Client: The target is a DUF2653 family protein from the Bacillus subtilis group.

Target sequence: MRLLLNEQEVINGICVGTAKRYIEEPENVDVDSVTYSRSEGFTAKASCNGTFGLMELVTQREIEEGIKQFLHDYHCFRPDLIELELKFHKKDGVFAEVSVNE

Starting antibody Fv: VH: EVQLVESGGALVQPGRSLRLSCAASGFDLDDYNMHWVRQAPGKGLEWVSGISEIRGKKGYADSVKGRFTISRDNAKNSLYLQVNSLRAEDTALYYCVKFYFMLSPEYGSAIYSVYWGQGTLVTVSS VL: DIVMTQFPLSLPVTPGEPASISCRSSQSLQVNDLYSLLDWYLQKPGQSPQLLIYLASNRASGVPDRFSGSGSGTDFTLKISRVEAEDVGVYYCMQIRYGWTFGQGTRLEIK

Predicted complex (target, then binder):
């Protein structure tokens, strides 16, 4: 099965992942940006508003883990069956191609 | 050179209002989490309010909720604290604090930076 | 709300001797295995507070290595291995996990 996750859904995944790492509610996580570089891949900057001033530099691995956690928690997918690829499109921003292997 | 210059502190009667200002130079204020911390004469430090870098979310200590409002003006590179319905217990030196705190647990790294202004004195007396 | 309790509140020390200040939080300040969100500040007479230790154990830039922080979760300690005259002031622990809350302060004085 294949899914496309738009930028907001990628951001939701980042929020879920950051919230889990810092014992926070996803609603209290804000994502500033998702950026790409050749050396780092995709990264994001997130803030934990329950802890004023705490920000996280989110690595590509952590973005991907957050997306898998989001799909598990909200859509009941098994994380071990998920393969995903982050991509960027000039018009659409960041998105994820997701394959669920059964 | 980083500077924070607080102003607007005064001697006022209870129930009055003031607007405290913090002018920032040497950095863009909207790139940081900004805070107000106060210290009553001869007493300890008390957090008053904060405004986050991302999305400008605001927080307040319970002792000031509903009476104080934090804001910032990026065009003037300034932080504000509107202090209403002042009470004797609001008498304090009010510090503006610049704060930056970013973790990357996977890389085992942290960026941690804090800068305090010199404060502006609010005295609430009959 | 989180209560931060420091002890002692007053600490007279002879120069050259060690000093130890304790801080206790009513709730855990741990966010993961690596980080307790607890800082230590020194306020010297007539000055703004200055950061000494961040995240329980990391010395801020320019802070001498005679200062060290330890602890995790709810119980934290600041140690000064050999007190110098310039160390006089009030020491605050501060939690940053749930807003900001300062301890009451520990006044370090030379006797």

Consultant: All structures and effects on binding discussed here are inferred by computation, not observed in experiments.

Client: Numbering sequentially along each chain, what does heavy K58R do in the first round?

Consultant: It is level with the starting design by the score, so that design remains the reference. Lysine and arginine both merely graze target F52 from this CDR-H2 position, which suggests that little depends on the choice.

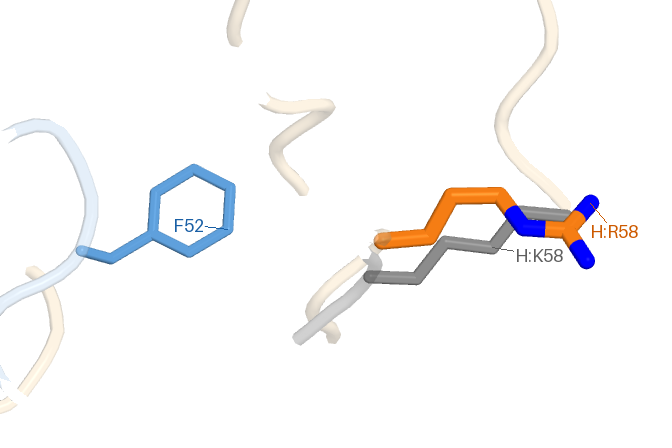
Heavy K58R beside target F52, with the old side chain in gray, the new one in orange and the target in blue. Here and below, any dashes link polar atoms that lie close in one sampled model; some don't hold up in repeat predictions, and the text doesn't count them.

Client: What about heavy F99Y/S104F, in CDR-H3?

Consultant: The pair is computed to be neutral and is not kept. Heavy Y99 rests on target G53 as phenylalanine does, and heavy F104 meets target L57 as serine does. The added bulk finds no new partner, while elsewhere heavy N33 loses its hydrogen bond to the target G53 backbone.

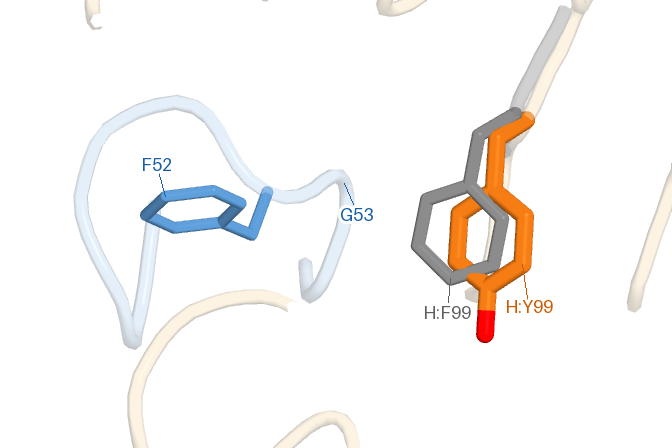
Heavy F99Y with target F52 and G53.

Client: And heavy Y100W, in the same loop?

Consultant: That is inferior by the score, so tyrosine stays. Either ring lies against target M55, but with tryptophan the hydrogen bond from heavy N33 to target G53 disappears. The previous round loses that bond without penalty, so the contacts don't fully explain the drop.

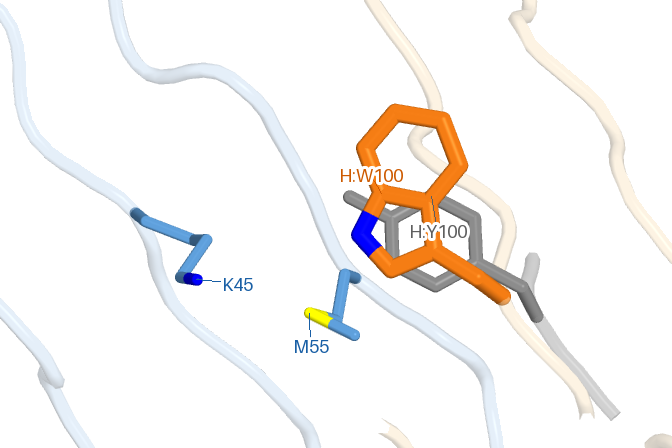
Heavy Y100W with target K45 and M55.

Client: How does heavy F99L compare?

Consultant: The score is about the same, and the reference stands. Phenylalanine packs against target G53, whereas leucine only brushes it. An aromatic ring seems dispensable here.

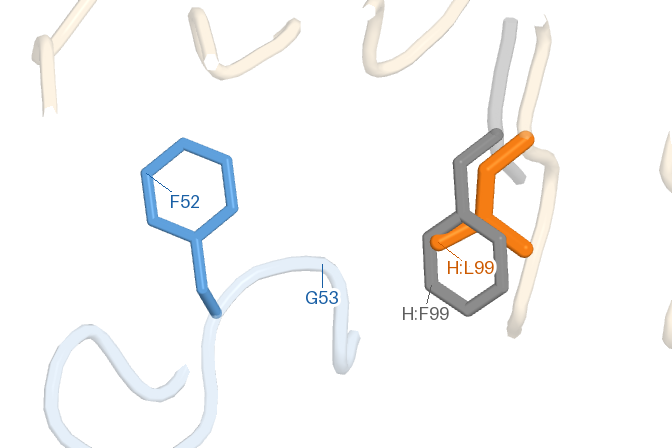
Heavy F99L with target F52 and G53.

Client: Next is heavy M102N/S104K.

Consultant: This is computed to be strongly unfavorable and is dropped. In the reference, heavy M102 lies across target K45, M55, E56 and L57, and heavy S104 touches target L57. The variant has no reliable modelled pose, so I can't describe its contacts or divide the blame from this round alone.

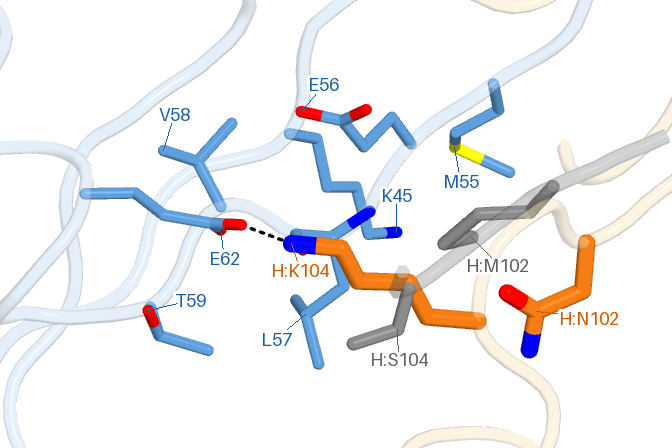
Heavy M102N/S104K with target K45, M55, E56, L57 and nearby residues.

Client: What happens with heavy I54F, in CDR-H2?

Consultant: It ties by the score and is not adopted. Isoleucine touches target D32 and S47, and the larger ring also reaches target D30, V31 and K45. However, heavy R55 stops packing on target D30, heavy K57 leaves target N49, and the heavy N33 hydrogen bond goes. Gains and losses may cancel.

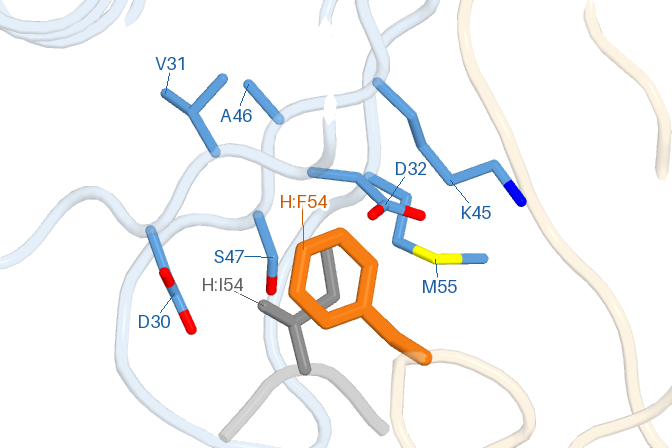
Heavy I54F with target D30, V31, D32, K45 and S47.

Client: And heavy M102N by itself?

Consultant: By the score it is far inferior, again without a trustworthy pose, so methionine stays. This substitution alone is enough to undo the predicted complex. Methionine can cover target M55, L57 and the nonpolar stems of target K45 and E56. Asparagine is probably too short and polar for that surface.

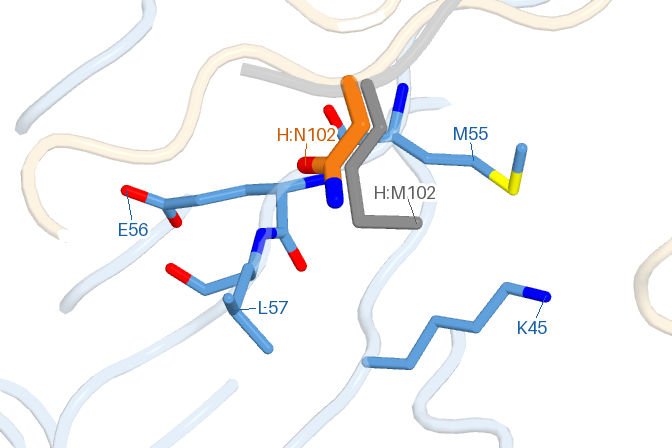
Heavy M102N, laid onto the reference pose, with target K45, M55, E56 and L57.

Client: What does heavy F101V do next door?

Consultant: It is computed to be favorable and becomes the reference. Valine gives up the ring's packing on target G53 and L54 but retains the backbone hydrogen bond with target M55. Light L37 now reaches target L54, though a few other contacts lapse. Valine favors an extended backbone, so it may suit pairing with this target strand; the contacts alone don't establish that.

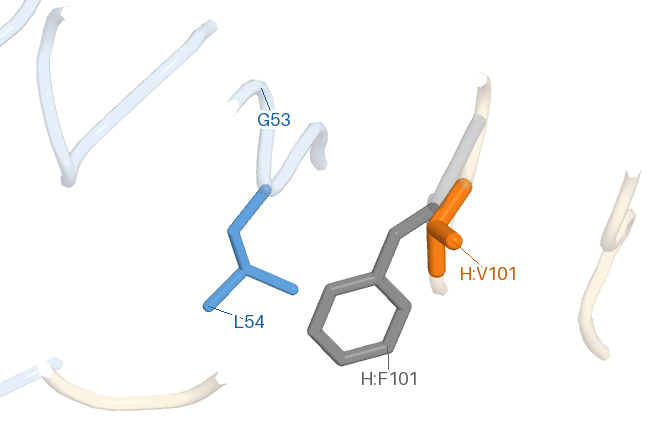
Heavy F101V with target G53 and L54.

Client: On that background, how does heavy L103N with light G99I fare?

Consultant: The combination is inferior by the score and is set aside. Heavy N103 keeps leucine's backbone hydrogen bonds with target M55 and L57 and its contact with target L54, but loses target Y22. In CDR-L3, light G99 skims target N49 and F52, while isoleucine has no stable contact. Either a more polar heavy 103 or a bulkier light 99 could be responsible.

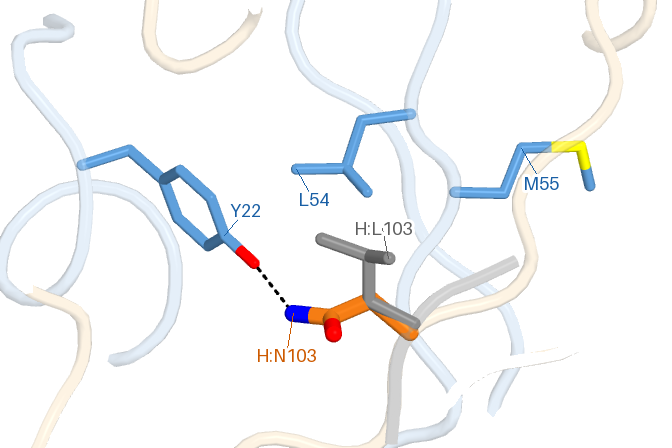
Heavy L103N with target Y22, L54 and M55.

Client: What about heavy Y107G, further along CDR-H3?

Consultant: The computed effect is unfavorable, so tyrosine remains. Its ring leans on target T59, and glycine makes no lasting contact. A new hydrogen bond from light W100 to the target F52 backbone apparently fails to compensate. Glycine may also loosen the loop.

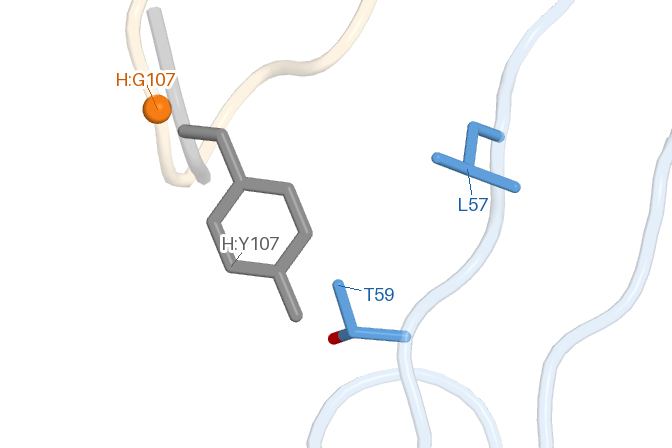
Heavy Y107G with target L57 and T59.

Client: And heavy P105F in that loop?

Consultant: This one is superior by the score and is carried forward with heavy F101V. Proline touches only target E56, whereas phenylalanine also reaches R21 and Y22 on a target helix. A flat ring suits both tyrosine and arginine's planar tip, which plausibly explains the gain. Heavy E106 adds a backbone hydrogen bond to target E62, although heavy L103 loses target Y22.

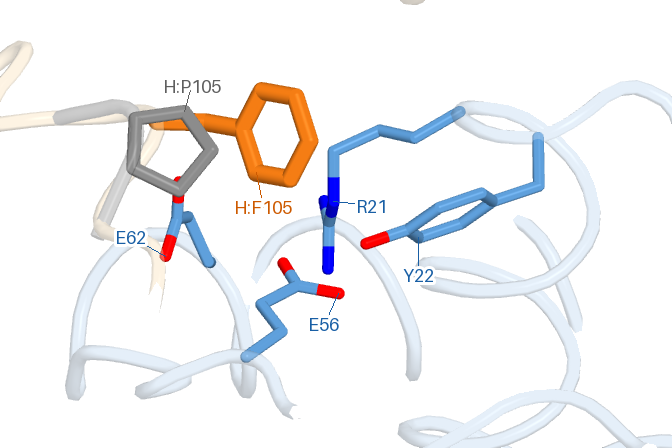
Heavy P105F with target R21, Y22, E56 and E62.

Client: How about heavy K57R/M102L?

Consultant: Together they are computed to be favorable, giving a new reference. In CDR-H2, heavy R57 preserves lysine's salt bridge with target D30 and packs against target N49 instead of hydrogen bonding to it. Heavy L102 covers the same target residues as methionine, consistent with a need for a nonpolar side chain. Heavy W47 also gains target F52, and light L37 gains target L54. Neither substitution is tested alone, so the credit belongs to the pair.

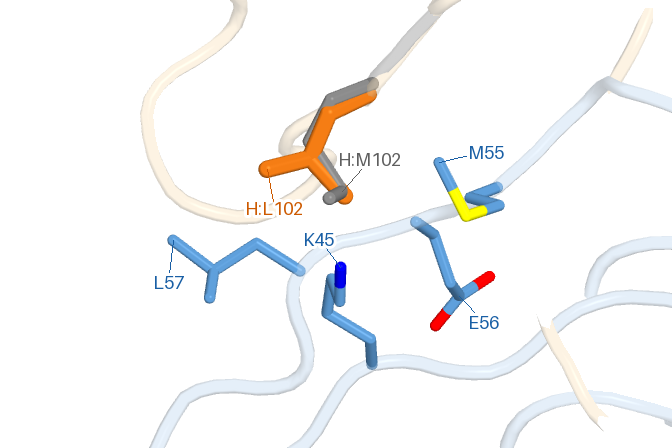
Heavy M102L with target K45, M55, E56 and L57.

Client: What comes of heavy R55M, in CDR-H2?

Consultant: The score shows no clear change, and arginine stays. Methionine still lies against target D30 but cannot form the salt bridge. With heavy R57 also paired to that aspartate, a second positive charge may be redundant.

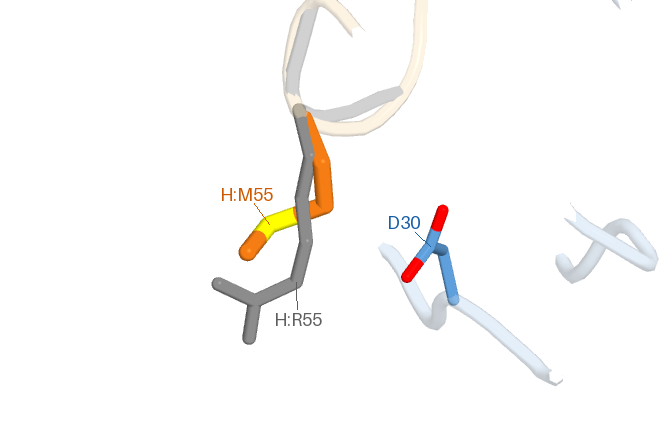
Heavy R55M with target D30.

Client: And heavy F105Q?

Consultant: Glutamine is inferior by the score and is not kept. It touches target R21 and hydrogen bonds to target E56, but loses the ring's contact with target Y22. New contacts from neighboring heavy residues to target G53 and L57 don't rescue it. Phenylalanine outranks both proline and glutamine, and only it reaches target Y22, suggesting that this packing matters.

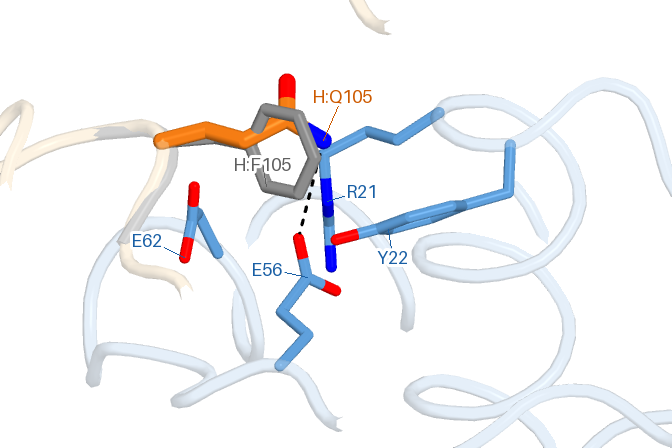
Heavy F105Q with target R21, Y22, E56 and E62.

Client: What does light I96F do in CDR-L3?

Consultant: It is computed to be unfavorable, so isoleucine stays. The ring turns a glancing contact with target L54 into real packing, but heavy N33 loses its contact with target F52, and heavy H35 loses its hydrogen bond to that residue's backbone. The extra bulk may shift the target loop away from the heavy chain.

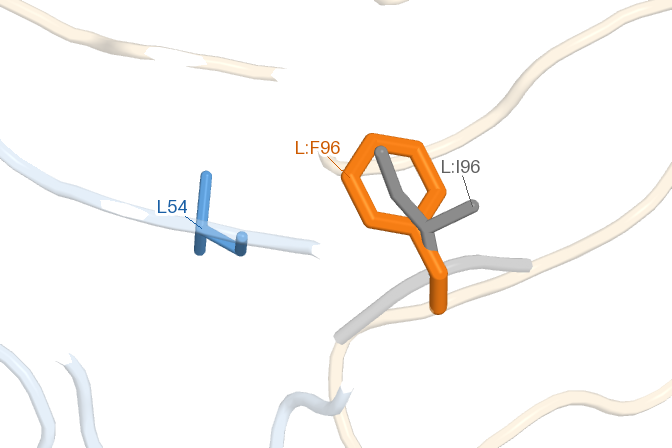
Light I96F with target L54.

Client: Which design is best overall?

Consultant: The one carrying heavy K57R/F101V/M102L/P105F. It is far superior to the start by the score, and its interface is predicted with confidence.

Final sequence: VH: EVQLVESGGALVQPGRSLRLSCAASGFDLDDYNMHWVRQAPGKGLEWVSGISEIRGRKGYADSVKGRFTISRDNAKNSLYLQVNSLRAEDTALYYCVKFYVLLSFEYGSAIYSVYWGQGTLVTVSS VL: DIVMTQFPLSLPVTPGEPASISCRSSQSLQVNDLYSLLDWYLQKPGQSPQLLIYLASNRASGVPDRFSGSGSGTDFTLKISRVEAEDVGVYYCMQIRYGWTFGQGTRLEIK

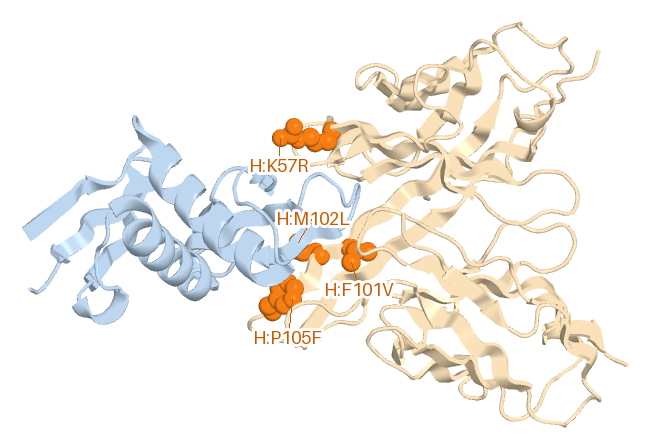
The final complex, with the target in pale blue, the binder in pale orange and side chains that differ from the start as orange spheres.

Client: So what does this target want from a binder?

Consultant: The predictions favor a CDR-H3 that runs along the target strand from L54 to L57, with heavy 101 and 103 making backbone hydrogen bonds. They prefer valine to phenylalanine at heavy 101, and a sizeable nonpolar side chain, leucine or methionine, at heavy 102. An aromatic ring at heavy 105 extends the interface to target R21 and Y22. Tyrosine is preferred at heavy 100, against target M55, and at heavy 107, against target T59.

Around that core, the model retains salt bridges from heavy R57 to target D30, heavy E53 to target K45 and heavy E106 to target R61, though their individual value is untested. Heavy N33, H35 and W47 hold target F52. Heavy 54, 55, 58 and 99 appear tolerant of the substitutions tried.

Above all, the predictions argue against asparagine at heavy 102. They also disfavor glutamine at heavy 105, glycine at heavy 107, extra bulk at heavy 100 or light 96, and heavy L103N combined with light G99I.